Biochemist: Our target is a cupin type-2 domain-containing protein from Haloarcula: MGYHHFAVDDIEPTPDRPSVQRSISDAAGLDNAAVNVYEVAPGDDIPLAYHYHDDQEELFYVLSGTLAVETPEGTYEVDENEVFVVEPDSPQRAHNPESATESVKTIVIGAPAVDDVHPYDPE

The starting design is a nanobody: EVQLVESGGGQVETGGSLRLSCQASGSLDNFYGVAWFRQRPGKEREFVAWIMIKDGETTYGSSVKGRFTISRDNAKSTVYLQMNSLKPEDTAVYYCYAFSWRSESWGQGTQVTVSS

The two are predicted to dock like this:
């Protein structure tokens, strides 16, 4: 049994990343889901680039800016206070285009917490 | 926290070869995979190659398949990228990336420059 309360800005960012990642799931010692806050500058991706999962569901909740999500069906623009949900076996690439004028801040949740990612080649 | 250090970059002529190394400061056994990414001048970062730590399965980006080989030496906690038949368009900063659902680590990158 345990409870955790902290400010996201007090979590140390993961070093040496193309985007700024602060891991809520790591800070709280969660085992059932990956929960991260990303701050993504224009031209940067949320890692991995284009990929899909065998079993993991992914959810993006955009806190500020507009997140671009490429999929085989086309590109979605996910605005502030919008959600994008990715089912298993659904390739996607979440990024902030180089043409953007501001960073994107988003919560990204992956559940269950499993290693099942595969790279996807859209060509 | 595992730190990754890339080495082996440099300048080489078209048609040449280089081998990049990604040395981890600790064991790679807790990671699912290790990948190489690259960022070419004026381009977004792109996937190059990936190896699964447990079973050694590999995957390659279409632009490098047949020319590049990713491999691992678990005893040395090192992943390699053998780059053959290099082209000017392979000029980029190459990044090593170790990942699992719980954690990830990026290297700082090593420059590869392929001259005409």
């Amino acid at each position: 049994m345990g409870y955790h309360h902290f400010a996201v800005d007090d979590i140390e960012p993961t070093p040496d990343r193309p985007s700024v990642q602060r891991s809520i799931s790591d800070a709280a010692g969660l085992d059932n889901a990956a929960v991260n806050v990303y701050e993504v500058a224009p031209g940067d991706d949320i890692p991995l680039a284009y990929h899909y999962h065998d079993d993991q569901e992914e959810l993006f909740y955009v806190l500020s800016g507009t997140l671009a999500v490429e999929t085989p069906e086309g590109t979605y623009e996910v605005d502030e206070n919008e959600v994008f949900v990715v089912e298993p076996d659904s390739p996607q690439r979440a990024h902030n285009p180089e043409s953007a004028t501001e960073s994107v801040k988003t919560i990204v949740i992956g559940a269950p917490a499993v290693d099942d990612v595969h790279p996807y080649d859209p060509e | 926290e595992v730190q990754l250090v890339e080495s082996g970059g440099g300048q080489v002529e078209t048609g040449g070869s280089l081998r990049l190394s990604c040395q981890a400061s600790g064991s790679l056994d807790n990671f699912y995979g290790v990948a190489w990414f690259r960022q070419r001048p004026g381009k977004e970062r792109e996937f190059v190659a990936w190896i699964m730590i447990k079973d050694g399965e590999t995957t390659y980006g279409s632009s490098v398949k047949g020319r590049f080989t990713i491999s691992r030496d678990n005893a040395k906690s090192t992943v390699y990228l053998q780059m053959n038949s290099l082209k000017p368009e392979d000029t980029a900063v190459y990044y090593c990336y170790a990942f699992s659902w719980r954690s990830e680590s990026w290297g700082q990158g090593t420059q590869v420059t392929v001259s005409s």

How does it sit?

Structural biologist: The structures and binding effects here all come from computation, not measurement. Numbering runs sequentially along each chain, without an antibody scheme.

In CDR3, W101 lies against target D31, A34 and A113 to D115, while R102 and E104 form salt bridges with target D31 and R17, respectively. Binder Y32 in CDR1, W50 in CDR2 and F99 in CDR3 gather around target V117. Framework residues reach target P18, L48, R93 and P119. The best design so far serves as our template.

Biochemist: Does F99S with S100R cost us anything in binding?

Structural biologist: Yes, predicted binding falls sharply. In the template, F99 rests on target V117 and S100 grazes target D115. The candidate has no reliable pose, so I cannot separate losing the ring from adding a long, charged neighbour.

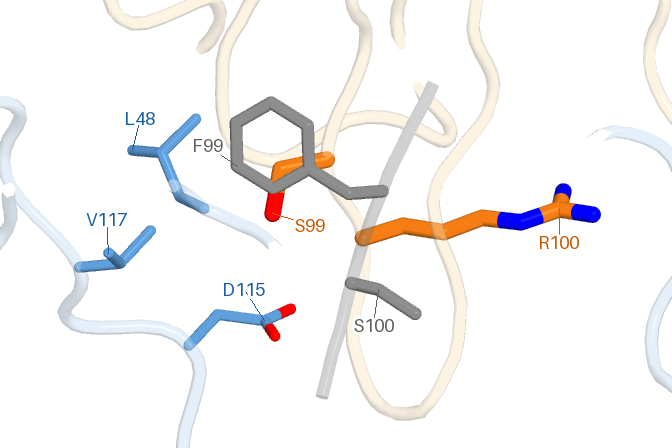
F99S and S100R near target L48, D115 and V117, with old side chains gray, new ones orange and target residues blue. Throughout, dashed lines are the polar contacts of just the one model drawn; some don't hold up in repeat predictions, and the text doesn't count them.

Biochemist: I'm worried Y97I with R102N might wreck binding. Should I be?

Structural biologist: Binding is predicted to worsen. Isoleucine loses the CDR3 tyrosine's contact with target L48. N102 trades the salt bridge for hydrogen bonds to target S23, S25 and N36, but the binder shifts and W50 leaves target L48, V117 and H118. The new bonds apparently cannot repay those losses.

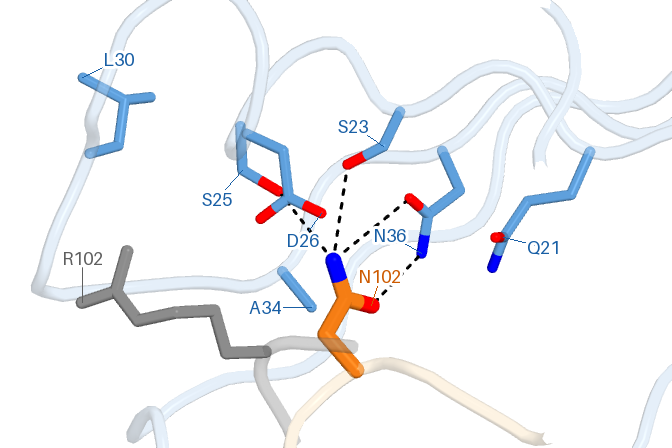
R102N with target S23, S25, A34 and N36.

Biochemist: Could you tell me whether Y32V with S100K is likely to hurt the interaction?

Structural biologist: Yes, it is expected to hurt badly. Y32 covers target D115 and V117, which valine may be too short to do. Lysine might seem suited to target D115, but no dependable pose emerges to support that pairing.

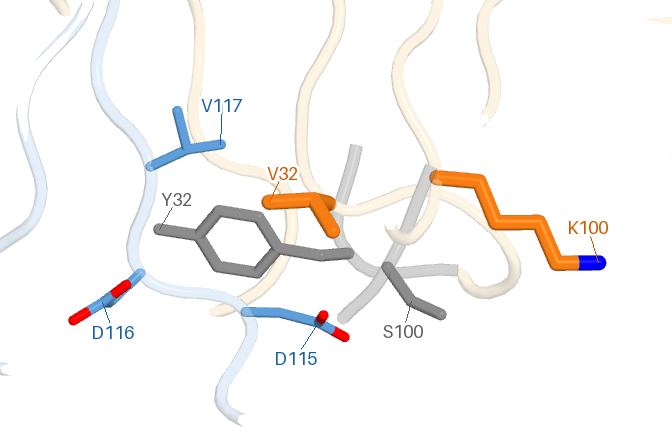
Y32V and S100K beside target D115, D116 and V117.

Biochemist: Do we lose anything with F99W and S100A?

Structural biologist: Yes, computed binding drops. W99 still meets target V117, and A100 still skims target D115. Elsewhere, R102 gains a salt bridge to target D26, but W50 loses target L48 and H118, and binder T59 loses target P119. The larger ring may disturb neighbouring packing.

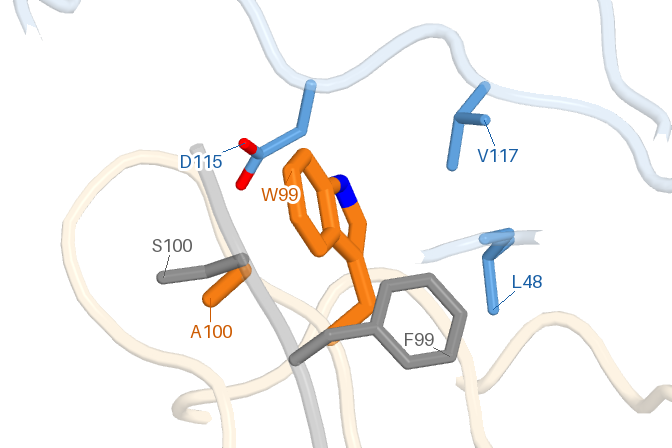
F99W and S100A with target L48, D115 and V117.

Biochemist: Should I worry about Y32S with R102L?

Structural biologist: Yes, predicted binding is far weaker, and the binder cannot be placed with confidence. Serine lacks the ring that lies on target D115 and V117, and leucine cannot form a salt bridge with target D31. Either loss could be responsible.

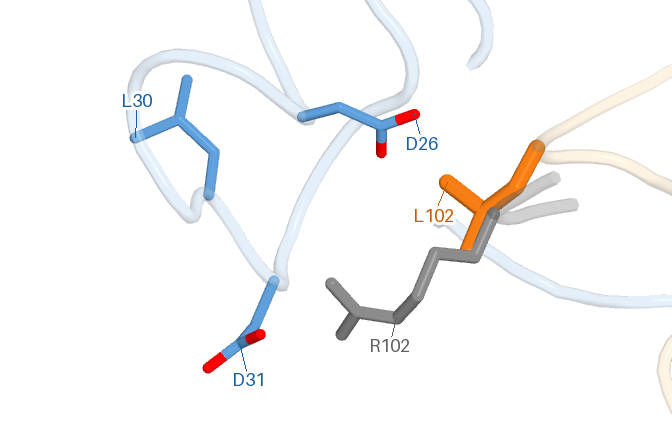
R102L near target D26, L30 and D31.

Biochemist: Is W50T with W101R likely to hurt?

Structural biologist: Yes, severely, according to the prediction. W50 spans target L48 and V117 to P119, while W101 combines broad packing with a backbone hydrogen bond to target D115. Small threonine and flexible arginine probably replace those flat surfaces poorly, though there is no trustworthy pose to inspect.

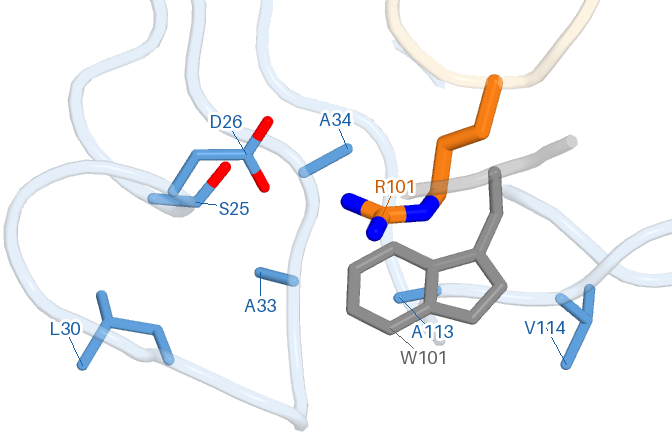
W101R among target A33, A34, A113 and V114.

Biochemist: Does Y32K with W101S cost us binding?

Structural biologist: Yes, the modelled loss is large. Both aromatic side chains touching target D115 disappear, and the candidate finds no convincing pose. A positive charge near that aspartate apparently does not make up for the missing rings.

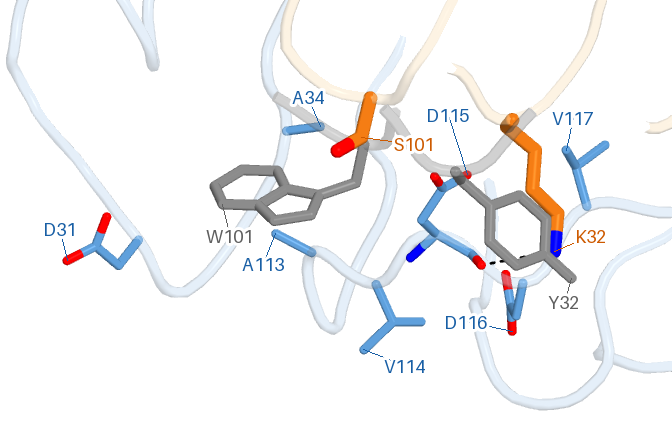
W101S and Y32K with target D31, A34, D115 and V117.

Biochemist: I'm worried about Y32F with Y97T. Should I be?

Structural biologist: No, predicted binding improves. F32 keeps the contacts with target D115 and V117, suggesting that they need no hydroxyl. T97 only brushes target L48, where tyrosine packs against it. These contacts do not explain the gain or say which substitution supplies it. Both enter the template.

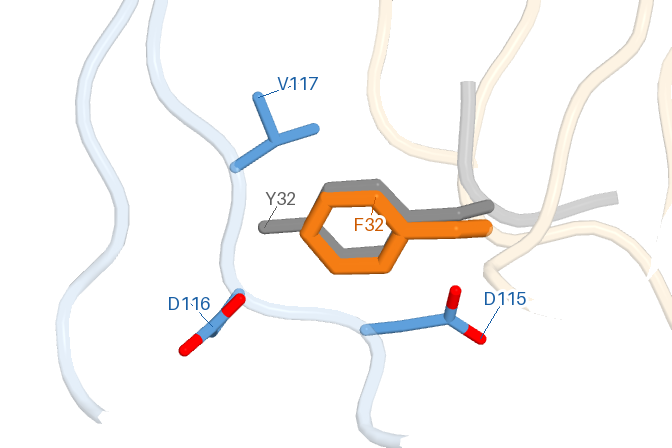
Y32F beside target D115, D116 and V117.

Biochemist: Could you tell me whether F32N with W101S hurts the interaction?

Structural biologist: Yes, it is expected to weaken greatly. N32 hydrogen-bonds to the backbone of target V117, and S101 to target V114 and D115. Yet the binder moves, W50 loses target H118 and T59 loses target P119. Small polar groups seem a poor exchange for buried aromatic surface.

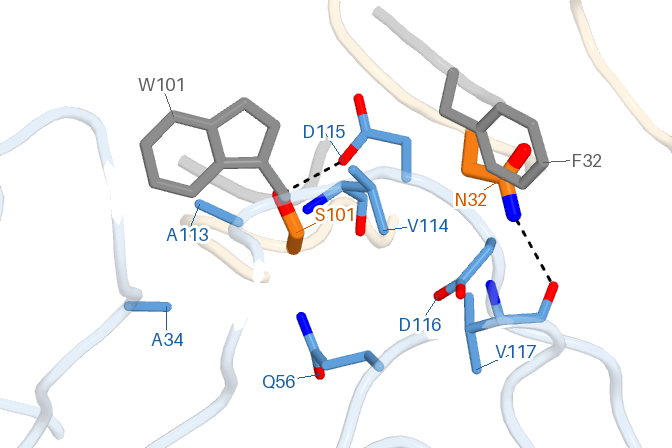
W101S and F32N with target V114, D115 and V117.

Biochemist: Is there a cost to F32Y with W101R?

Structural biologist: Yes, a steep predicted one, with no reliable pose. Tyrosine already fits against target D115 and V117 in the starting design, so suspicion falls on arginine. Despite the nearby aspartates, it may suit target A33, A34, A113 and V114 less well than tryptophan does.

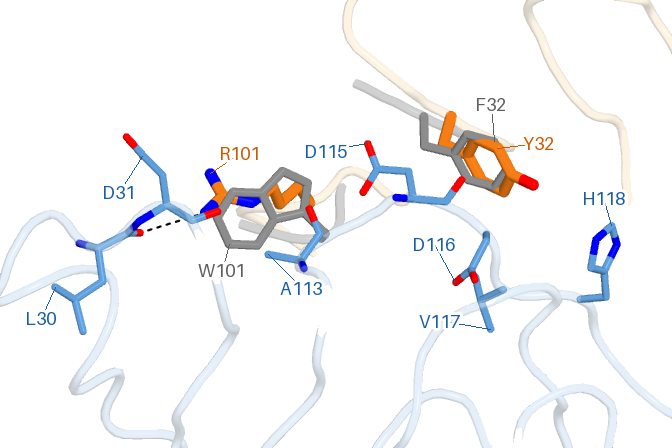
W101R and F32Y near target D31, A113, D115 and V117.

Biochemist: Should I fear for binding with W101Y and E104L?

Structural biologist: Yes, it is predicted to worsen. Y101 keeps target A113 to D115 and the backbone hydrogen bond, but no longer reaches target D31, A33 or A34. L104 exchanges the salt bridge with target R17 for contact with target P47. The smaller ring appears to do only part of tryptophan's job.

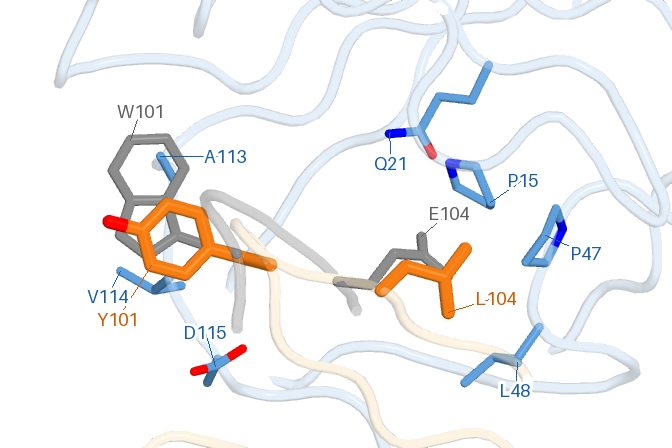
W101Y and E104L with target P47, A113, V114 and D115.

Biochemist: Would R102N with E104Y harm the interaction?

Structural biologist: Yes, computed binding is much poorer. In the template, R102 bonds to target D31 and the backbone of target L30, while E104 pairs with target R17. Removing both charges may leave CDR3 poorly anchored, but the new pose is too uncertain to tell.

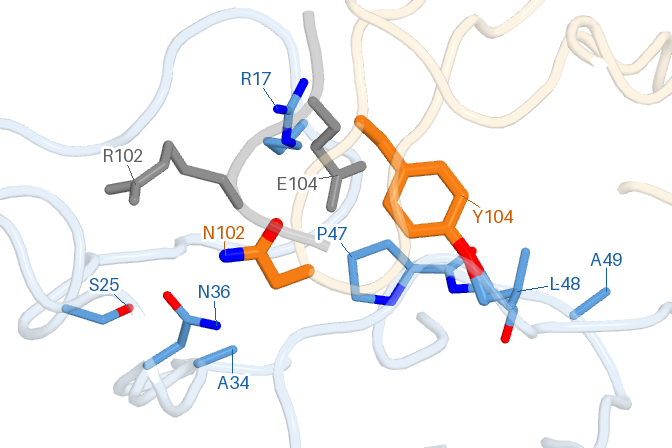
E104Y and R102N near target R17, S25, N36 and P47.

Biochemist: Do S100G and R102W cost us anything?

Structural biologist: Yes, a great deal of predicted binding, and no clear pose remains. Tryptophan cannot replace arginine's charge pairing with target D31. Serine makes only a glancing contact with target D115, but glycine could loosen the loop.

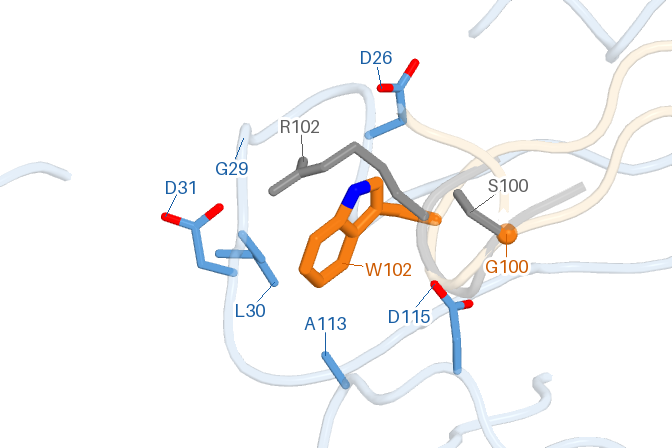
R102W and S100G laid onto the template's pose, near target D26, L30, D31 and D115.

Biochemist: I'm worried W101G with R102H might wreck binding. Is that justified?

Structural biologist: Yes, modelled binding is far worse. G101 retains the backbone hydrogen bond to target D115 but has no side chain to pack, so that bond alone seems insufficient. H102 meets target Q21 and A34 without a salt bridge. The binder shifts, losing contacts with target R17, H118 and P119.

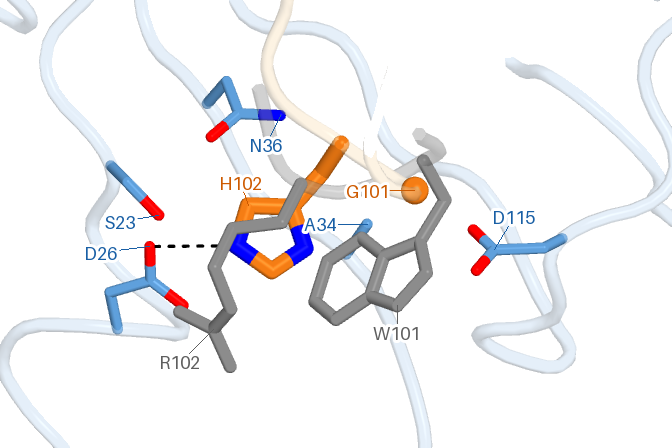
R102H and W101G, with the template overlaid on the candidate's pose, near target D26, A34 and D115.

Biochemist: Could you tell me whether F99V with E104Y is likely to hurt?

Structural biologist: No, it is actually predicted to help. Y104 gives up the salt bridge with target R17 and lies against target P15 and P47; proline rings make good partners for aromatics. V99 only grazes target L48 and V117, where the template's F99 rests on L48.

Binder E1 gains target T14 and F32 gains target D116, although contacts from W50 to target H118 and T59 to target P119 disappear. The proline packing may drive the gain, but it is not isolated. Both substitutions join the template.

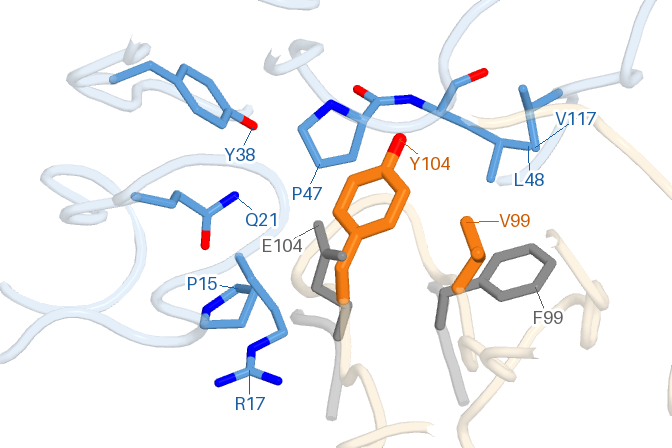
E104Y and F99V with target P15, R17, P47, L48 and V117.

Biochemist: Does F32K with Y104E cost us binding?

Structural biologist: Yes, the computed loss is large. E104 recovers the salt bridge with target R17 but loses target P15. K32 hydrogen-bonds to the backbone of target D115 but loses target D116 and V117. Together, the rings seem worth more than these polar contacts.

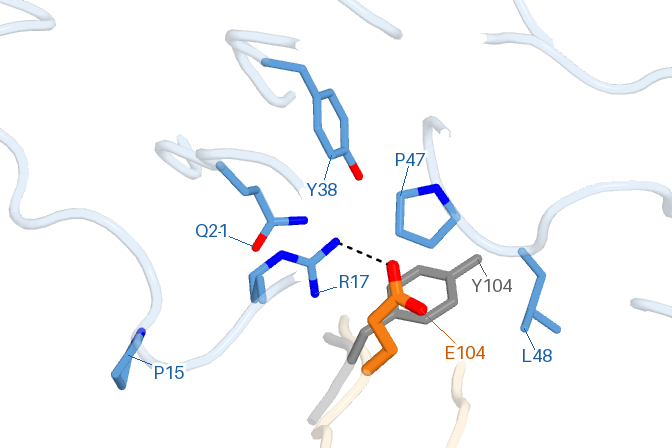
Y104E beside target P15, R17 and P47.

Biochemist: Should F32Y with T97Y worry me?

Structural biologist: Yes, predicted binding deteriorates sharply. This restores the starting tyrosines, adding a hydroxyl near target D115 to V117 and bulk near target L48. Without a credible pose, the contacts cannot explain the size of the loss, but the result again favors F32 and T97 as a pair.

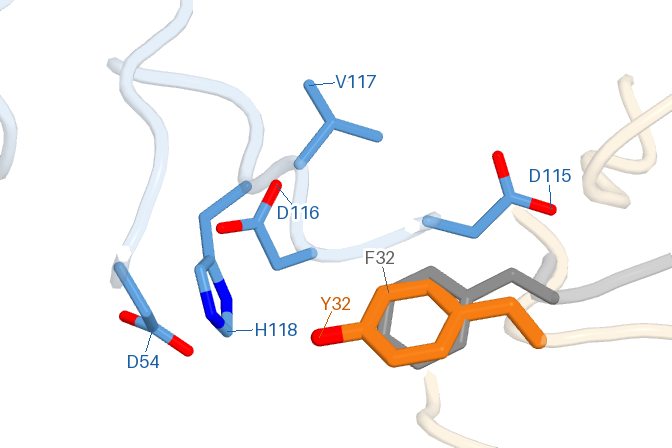
F32Y near target D54, D115, D116 and V117.

Biochemist: Is F32E with R102V likely to hurt the interaction?

Structural biologist: Yes, it is expected to suffer heavily. Glutamate replaces a ring with negative charge beside target D115 and D116, while valine removes the template's salt bridges to target D26 and D31. Repulsion and lost attraction are both plausible, though the candidate's placement is unresolved.

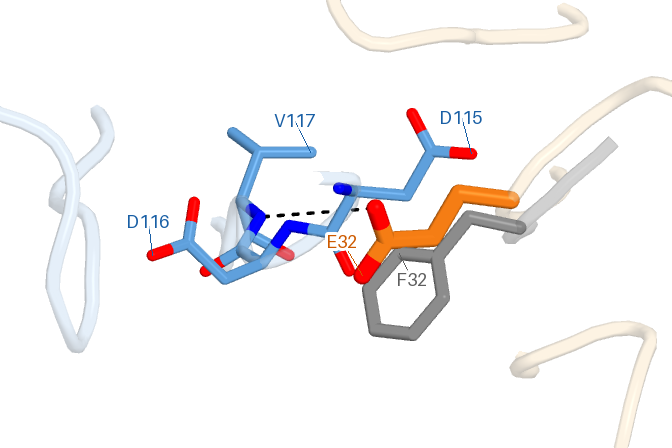
F32E with target D115, D116 and V117.

Biochemist: Which design comes out best overall?

Structural biologist: The template carrying Y32F, Y97T, F99V and E104Y: EVQLVESGGGQVETGGSLRLSCQASGSLDNFFGVAWFRQRPGKEREFVAWIMIKDGETTYGSSVKGRFTISRDNAKSTVYLQMNSLKPEDTAVYYCTAVSWRSYSWGQGTQVTVSS

Its predicted binding is far better than the starting design's, with moderate confidence in the modelled interface.

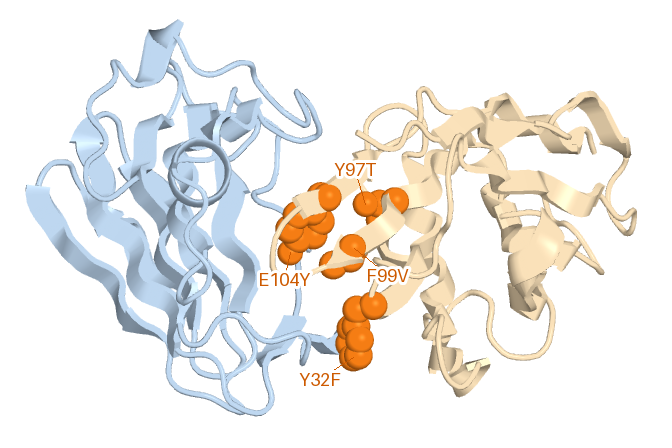
The whole final complex, with the target pale blue, the binder pale orange and side chains that differ from the start as orange spheres.

Biochemist: So what does this target want from a binder?

Structural biologist: The predictions favor aromatic packing alongside a well-placed positive charge. On the binder, that means tryptophan at 101, spanning target D31, A34 and A113 to D115; phenylalanine at 32, against target D115 to V117; and arginine at 102, pairing with target D26 and D31. With that arginine present, they favor tyrosine at 104 against target P15 and P47, accompanied by compact T97 and V99.

Binder W50 and F47 cover target P119, F37 meets target L48, and W106 meets target R17 and P18, although only W50 among these is ever varied.

Every candidate changes a pair of residues, so individual preferences remain inferences. Still, the predictions argue against replacing W101 or R102, putting small or charged residues at 32, or giving up broad packing for extra hydrogen bonds. Nor do they reward the candidates that add lysine or arginine near target D115: despite its acidity, that stretch appears to prefer rings.